# Side-chain replacements in a minibinder against Mini-ribonuclease 3

The target was Mini-ribonuclease 3 from an unclassified Oribacterium: MSMTESFIKLYKEKLDLKAVDVQTTSPLILAYIGDCIYDFAVREYVVTHFPGSINAINRKKTEFVCAHAQSEIMGYIIAKEILTPEEMSIYRRGRNQKSVTHSKNSSIQEYRRATGFEALIGYLYLTEQYERLLEIEAMGIHHLRELHDKYGKIKHEEKTELPDNDYSSDAENPDS

The starting design was a 64-residue minibinder: DIERKMEEFLEKFRDSPNYPKAQRLLAAAMADAEAQGPDDPVTEDDIQDLTDIIAHRDARQAAQ

Structure prediction before any mutation:
């Protein structure tokens, strides 16, 4: 009878997973789920696009899932103006969550932006907006891949360890 | 104080080809903050997000 039965529907049935009311769920819990969902997509992307030893695969995965990478994705998506007002609101609420603060402005800002991205991903997954979820993930991963291919790295450890250029060499900390 | 930082943001990008986008993104952040209430006001994080976005976009367009 069902013309399509997805892995996700079977997964939720076998584990007795009830729908989550995302309107009353903490954005940090949304980000908790979104972290896993995005990580899974990146792991498969890396395995299929950057074959190599497990160590090389782990390094590449880290380049695509780290807070800096997620922050870069989020900036790209916002600049494209493709988020609905609700999606933007979820991102801002996740970004605004106060967690333990212990680093300087730049790394904390990237961490917050990454948390907002993860909250958005978790929101789309838990509300079963799978096509939208995959559109956002694909846009993000492809953007990172473009930067990687054009500039050699998504992470910018080598340049700004020297600092300067732009400005504020003191307002930003190198993140990790 | 945040109002002054919003004005500084707009002035910083006054001559950017992406100035209309800067205006729309700031207005959208203000509208969401109004709708969400006191837990999610416009903050320096919003200003930094928008600054990074517009500066990055300007740099990419200049490189094309």
């Amino acid at each position: 009878m069902s013309m399509t039965e997805s892995f996700i529907k079977l997964y939720k049935e076998k584990l007795d997973l009830k729908a989550v009311d995302v309107q009353t769920t903490s954005p940090l819990i949304l980000a908790y789920i979104g972290d896993c969902i995005y990580d899974f997509a990146v792991r498969e992307y890396v395995v299929t696009h950057f074959p190599g030893s497990i160590n090389a695969i782990n390094r590449k995965k880290t380049e695509f899932v780290c807070a800096h990478a997620q922050s870069e994705i989020m900036g790209y998506i916002i600049a494209k103006e493709i988020l609905t007002p609700e999606e933007m609101s979820i991102y801002r609420r996740g970004r605004n969550q106060k967690s333990v603060t212990h680093s300087k402005n730049s790394s904390i800002q990237e961490y917050r932006r990454a948390t907002g991205f993860e909250a958005l991903i978790g929101y789309l997954y838990l509300t079963e907006q799978y096509e939208r979820l995959l559109e956002i993930e694909a846009m993000g991963i492809h953007h990172l891949r473009e930067l990687h291919d054009k500039y050699g790295k998504i992470k910018h450890e080598e340049k700004t360890e020297l600092p300067d250029n732009d400005y504020s060499s003191d307002a930003e900390n190198p993140d990790s | 104080d945040i109002e002054r930082k919003m004005e500084e943001f707009l002035e910083k990008f006054r001559d950017s080809p992406n100035y209309p986008k800067a205006q729309r993104l700031l207005a959208a952040a203000m509208a969401d903050a109004e709708a969400q209430g006191p837990d999610d006001p416009v903050t320096e994080d919003d200003i930094q997000d928008l600054t990074d976005i517009i500066a990055h976009r300007d740099a990419r367009q200049a490189a094309q």

The site was mostly helical and rich in arginine. From helix 3 of the binder, Asp45, Asp46, Asp49 and Asp52 formed salt bridges among the target's Arg92, Arg95, Arg112 and Arg113, while Ile53 rested on target Ile78. From helix 2, Lys21 paired with target Glu81, Asp32 engaged target Ser89 and Arg92, and Gln36 also hydrogen-bonded to Ser89. The binder loop between these helices met target Arg92, Arg93 and Asn96.

All structures and binding changes described here were computed by a predictive model, not measured. Each design was compared with its parent, the best design up to that point.

## 1. A35R

Applied to the starting binder, A35R yielded a tighter predicted binder. Ala35, in helix 2, had made no lasting contact, whereas the longer arginine reached target Pro85. The pose shifted, bringing binder Arg24 against target Glu81 and binder Arg60 into a salt bridge with target Glu72, while binder Asp40 let go of target Arg93 and Asn96. The benefit may have owed as much to this repositioning as to the proline contact. This design became the parent.

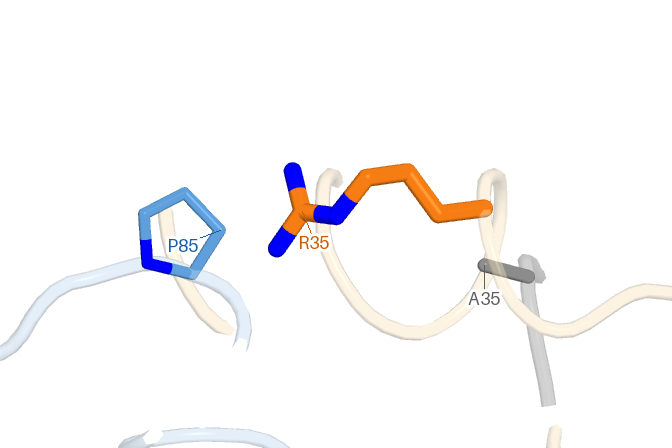
A35R beside target Pro85, with the old side chain in gray, the new one in orange and the target residue in blue. Here and below, any dashes link polar atoms that lie close in one sampled model; the text goes by what most predictions agree on, which may be fewer bonds.

## 2. R60E

Introduced into the parent, R60E was a roughly neutral change for modelled binding. The helix 3 salt bridge to target Glu72 gave way to a close approach of negative charges. Such a reversal is usually unfavorable, so its tolerance suggested that this pairing contributed little. The parent was kept.

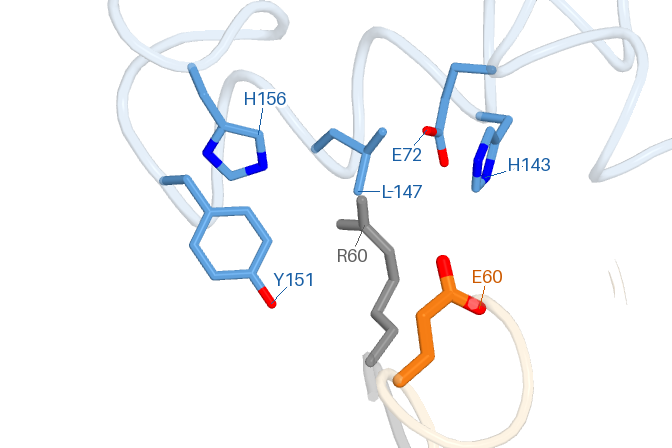
R60E with target Glu72, His143, Leu147, Tyr151 and His156.

## 3. A29F and D40L

Against the parent, A29F with D40L was predicted to make a better binder. Both original residues had only grazed target Arg92. Phe29, in helix 2, now lay against target Met88 and Arg92, while Leu40, in the loop, touched target Ser89, Arg92 and Arg93 and made a backbone hydrogen bond to Arg92. Methionine and the hydrocarbon stems of arginines offer nonpolar surface, which these side chains plausibly covered. Neither replacement was tested alone, and both were carried forward.

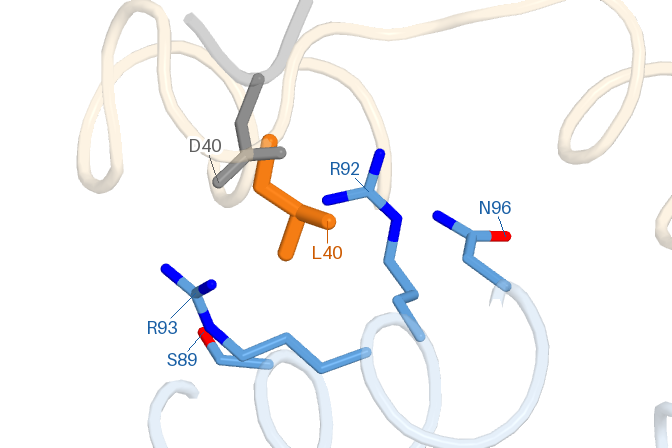
D40L with target Ser89, Arg92, Arg93 and Asn96.

## 4. R24Y

Relative to the parent, R24Y greatly weakened the predicted association. Arg24, in helix 2, had lain against target Glu81 and formed a salt bridge with it, but the uncharged tyrosine found no stable partner. The binder shifted, its Lys21 leaving target Ala79 and its Leu25 leaving target Ile78. The arginine probably helped hold this stretch of helix in place, and it was retained.

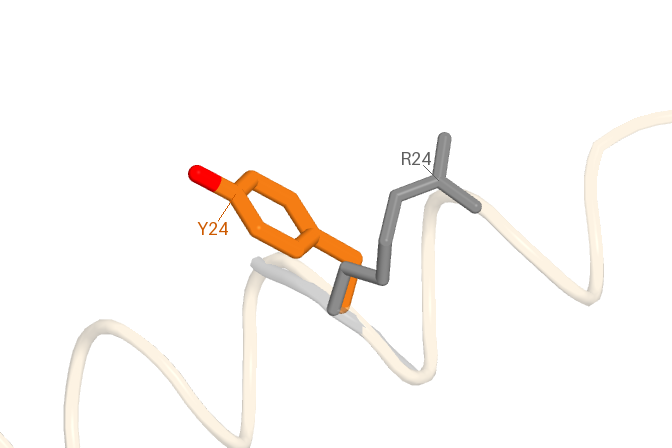
R24Y, with the old binder overlaid on the new pose and no target residue near enough to draw.

## 5. R35L

R35L yielded a looser binder in the prediction. Leucine still touched target Pro85 from helix 2, so reaching that ring was apparently not enough. Elsewhere, binder Asp32 lost its hydrogen bond to target Ser89, and binder Asp49 its packing against target Tyr91. The local contacts did not explain the preference for arginine, which stayed.

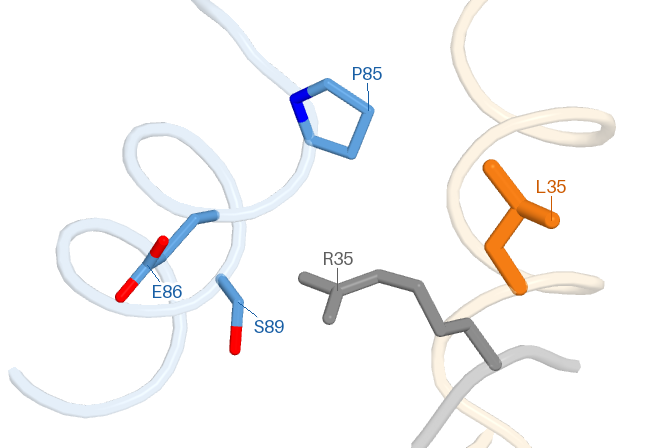
R35L with target Pro85, Glu86 and Ser89.

## 6. V42E and D45T

Introduced together, V42E and D45T were a large setback for predicted binding. The loop's Val42 had only brushed target Arg92, whereas Glu42 met target Asn96 and paired with target Lys98. In helix 3, Thr45 touched target Arg95 but gave up the aspartate's salt bridge to target Arg112. The binder adopted a different pose, so the new ion pair may have come at the expense of the wider interface. The two effects could not be separated, and both replacements were dropped.

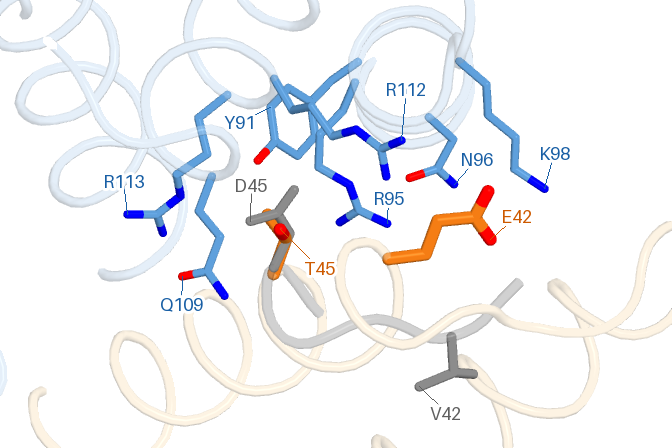
V42E and D45T near target Arg95, Asn96, Lys98 and Arg112, with the old binder overlaid on the new pose.

## 7. R24N and F29Q

Against the parent, R24N with F29Q was predicted to leave a far poorer binder. In helix 2, the short, neutral Asn24 lost the hold on target Glu81. Gln29 merely skimmed target Arg92, where phenylalanine had covered both it and Met88. The pose moved, and binder Lys21 and Leu25 lost the same contacts as in design 4. Loss of charge, of nonpolar packing or of both could have been responsible, and the parent stood.

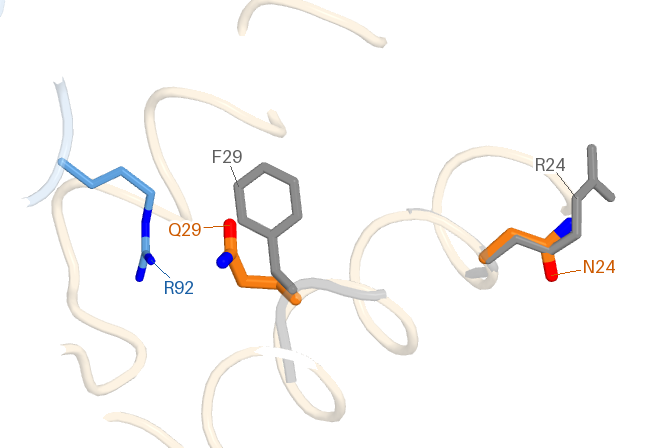
R24N and F29Q with target Arg92, the old binder superimposed on the new pose.

## 8. R24P

R24P sharply weakened the computed association. Proline made no stable target contact and, lacking a backbone amide hydrogen, may also have disturbed helix 2. As the pose shifted, binder Lys21 lost its links to target Ala79 and Glu81. Tyrosine, asparagine and proline differ widely, so the missing long, positive side chain was the simplest shared explanation. Arg24 remained.

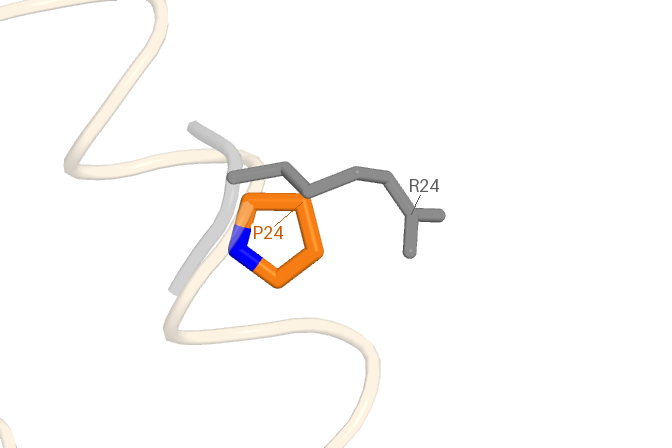
R24P, with the old binder superimposed on the new pose and no target residue within drawing range.

## 9. D32Q

Applied to the parent, D32Q yielded a much looser predicted binder. From helix 2, Asp32 had touched target Met88, hydrogen-bonded to Ser89 and formed a salt bridge with Arg92. Glutamine kept only a glancing contact with Arg92, and the binder shifted. An amide can make hydrogen bonds but not an ion pair, which pointed to charge as important, although the extra length may also have fitted badly. The replacement was discarded.

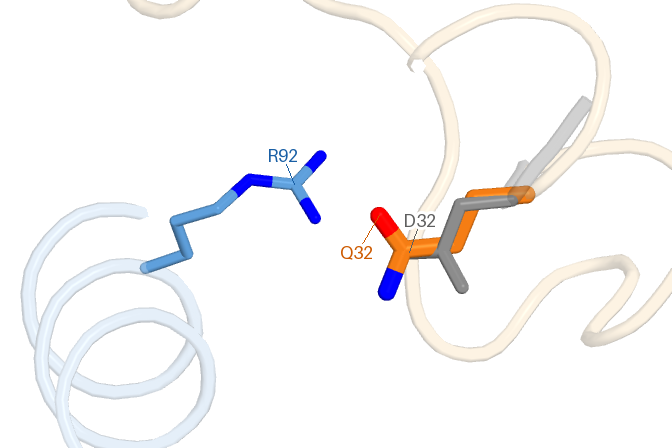
D32Q with target Arg92, the old binder overlaid on the new pose.

## 10. D49E

Introduced into the parent, D49E was an improvement for modelled binding. Like aspartate, this helix 3 glutamate hydrogen-bonded to target Tyr91 and paired with target Arg95. It also reached target Ile78, and lay against target Arg113 in place of the former salt bridge there. The extra methylene seemingly improved the fit while preserving the charge, even though binder Asp32 and Gln36 lost their hydrogen bonds to target Ser89. This design became the parent.

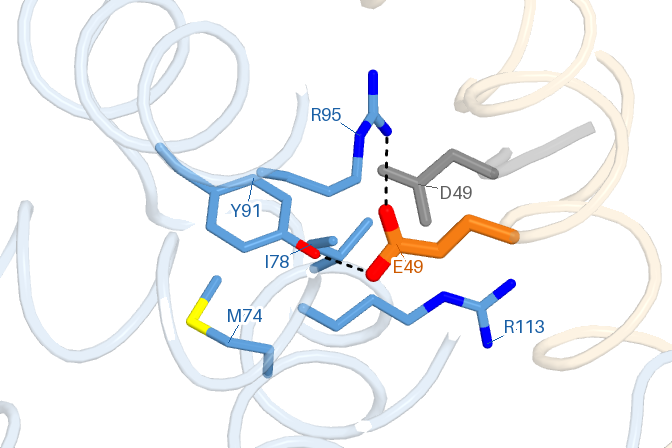
D49E with target Met74, Ile78, Tyr91, Arg95 and Arg113.

## 11. V42L

V42L was predicted to leave binding essentially unchanged. Leucine, like valine, only brushed target Arg92 from the loop, so the added bulk apparently found nothing more to cover. Binder Leu40 lost its backbone hydrogen bond to that arginine without evident cost. The parent was kept.

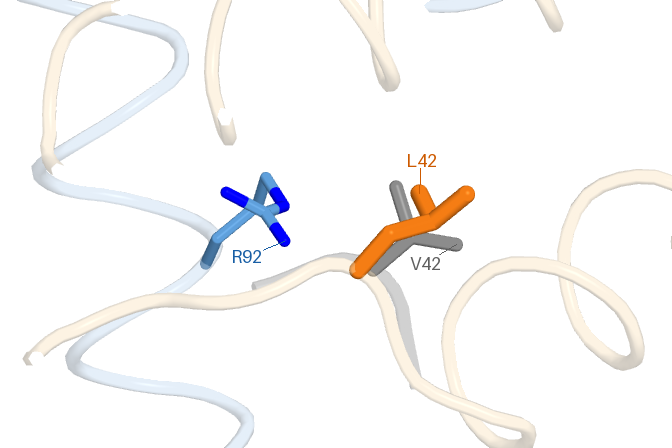
V42L beside target Arg92.

## 12. R60I

Relative to the parent, R60I did not appreciably alter the predicted association. Arg60 had paired with target Glu72 and hydrogen-bonded to target His156, and isoleucine did neither. Together with design 2, this suggested that these attractive-looking contacts near the end of helix 3 were dispensable. The replacement was not adopted.

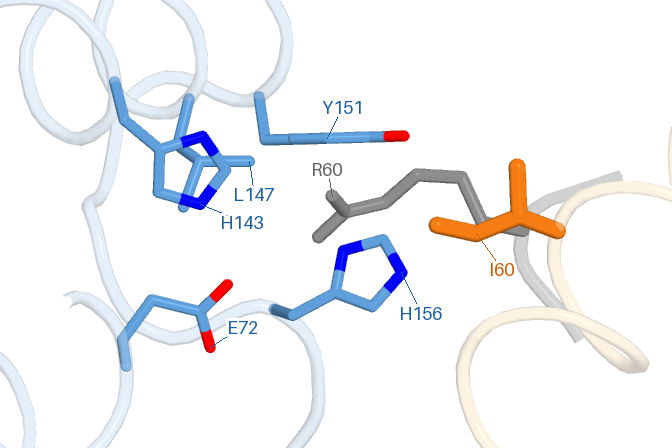
R60I with target Glu72, His143, Leu147, Tyr151 and His156.

## 13. L25I and L40Y

L25I with L40Y yielded a binder computed to be about equivalent to the parent. In helix 2, Ile25 preserved leucine's contacts with target Ile78 and Glu81. In the loop, Tyr40 kept the backbone hydrogen bond to target Arg92 and the contact with Arg93, but traded packing against Ser89 and Arg92 for Asn96. Both positions seemed to accept another sizeable, largely nonpolar side chain, at least in combination. Neither change was carried forward.

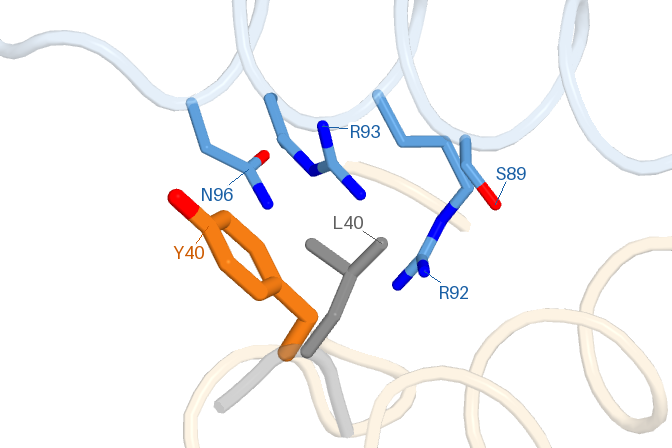
L40Y with target Ser89, Arg92, Arg93 and Asn96.

## 14. E49L and A55W

Introduced together, E49L and A55W were a setback for predicted binding. In helix 3, Leu49 still lay against target Tyr91 and Arg113, but could neither hydrogen-bond to Tyr91 nor pair with Arg95. Trp55 grazed target Pro163, where alanine had had no partner, and the pose shifted. Losing the carboxylate was a plausible cause, though the bulky tryptophan could not be excluded. The parent stood.

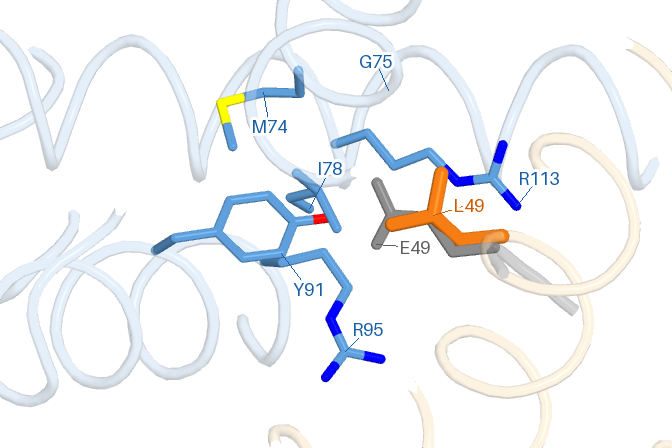
E49L among target residues including Ile78, Tyr91, Arg95 and Arg113.

## 15. K12H and V42E

Against the parent, K12H with V42E was predicted to make a far poorer binder. His12, in helix 1, touched target Leu162, whereas lysine had made no lasting contact. Glu42 again met target Asn96 instead of Arg92, and the shifted binder lost packing against target Pro85, Met88 and Ser89. Both designs containing V42E moved and fared badly, which cast suspicion on it without isolating it. Both replacements were dropped.

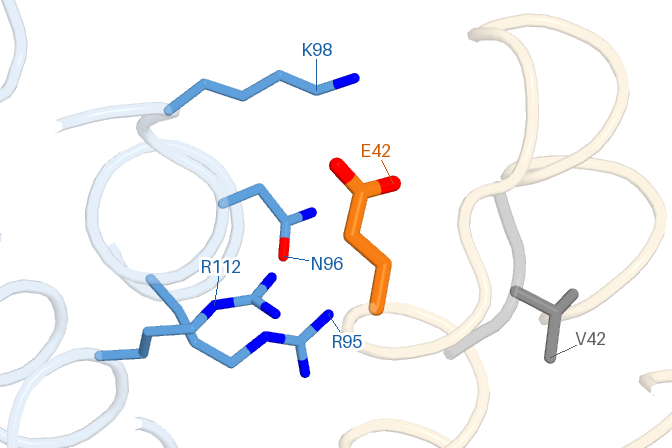
V42E with target Arg95, Asn96, Lys98 and Arg112, the old binder overlaid on the new pose.

## 16. Q36S and V42L

Q36S with V42L made little difference to the modelled association. Gln36, in helix 2, had touched target Ser89 and hydrogen-bonded to target Arg93. The shorter serine hydrogen-bonded to Ser89 instead, as did binder Asp32, while Leu42 again only skimmed target Arg92. The link to Arg93 thus appeared replaceable, and the parent was retained.

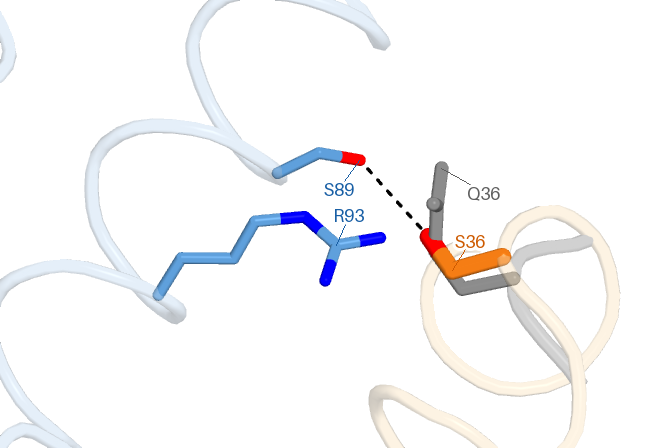
Q36S with target Ser89 and Arg93.

## 17. D45N and A63V

Applied to the parent, D45N and A63V yielded a binder of similar predicted strength. In helix 3, Asn45 exchanged the salt bridge to target Arg112 for contact with target Arg95 and a hydrogen bond to target Asn96. Binder position 63 had no steady partner as either alanine or valine. A charge at position 45 therefore seemed optional. The parent stayed as it was.

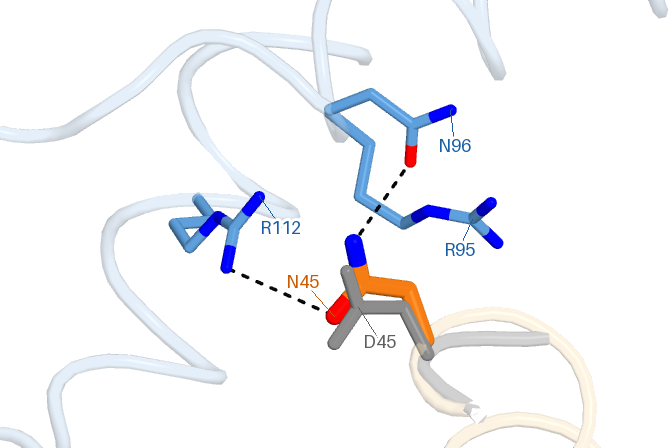
D45N with target Arg95, Asn96 and Arg112.

## 18. Q36A and Q48D

Together, Q36A and Q48D were about neutral for computed binding. Ala36 lost the hydrogen bond to target Arg93 and kept only faint contact with it and Ser89, while binder Asp32 regained its hydrogen bond to that serine. In helix 3, Asp48 brushed target Gln109 and Arg113 as glutamine had, its added charge forming no salt bridge. Both positions seemed peripheral, and neither replacement was kept.

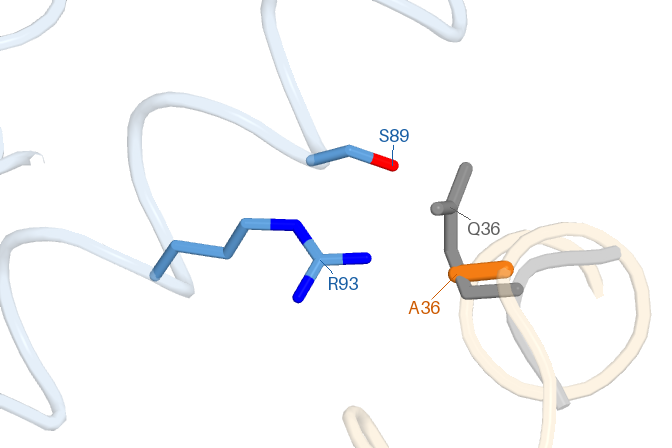
Q36A with target Ser89 and Arg93.

## The best design and what the target favored

Design 10, carrying A29F, A35R, D40L and D49E, was the best overall. It was predicted to bind far better than the start, with a confidently modelled interface.

Its sequence was: DIERKMEEFLEKFRDSPNYPKAQRLLAAFMADAERQGPDLPVTEDDIQELTDIIAHRDARQAAQ

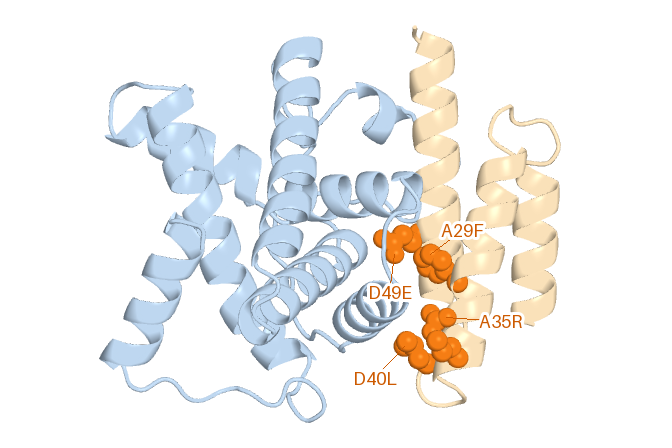
The final complex, with the target in pale blue, the binder in pale orange and the side chains that differ from the start as orange spheres.

The predictions favored a binder with well-placed complementary charges: Arg24 facing target Glu81, Asp32 facing target Arg92, and glutamate rather than aspartate at position 49, reaching target Ile78, Tyr91 and Arg95. Beside target Pro85, they preferred arginine at binder position 35 to alanine or leucine. They also favored, as a pair, Phe29 and Leu40 over the nonpolar parts of target Met88, Arg92 and Arg93. Binder Lys21, Pro41, Asp46, Asp52 and Ile53 contacted the target too, but were never varied.

There was more latitude at binder positions 36, 48, 60 and 63, and room for Ile25 with Tyr40, for Leu42 and for Asn45. The predictions argued most clearly against replacing Arg24 or exchanging Asp32 for a neutral amide. On evidence from paired replacements only, they also cautioned against glutamate at 42, glutamine at 29 and leucine at 49.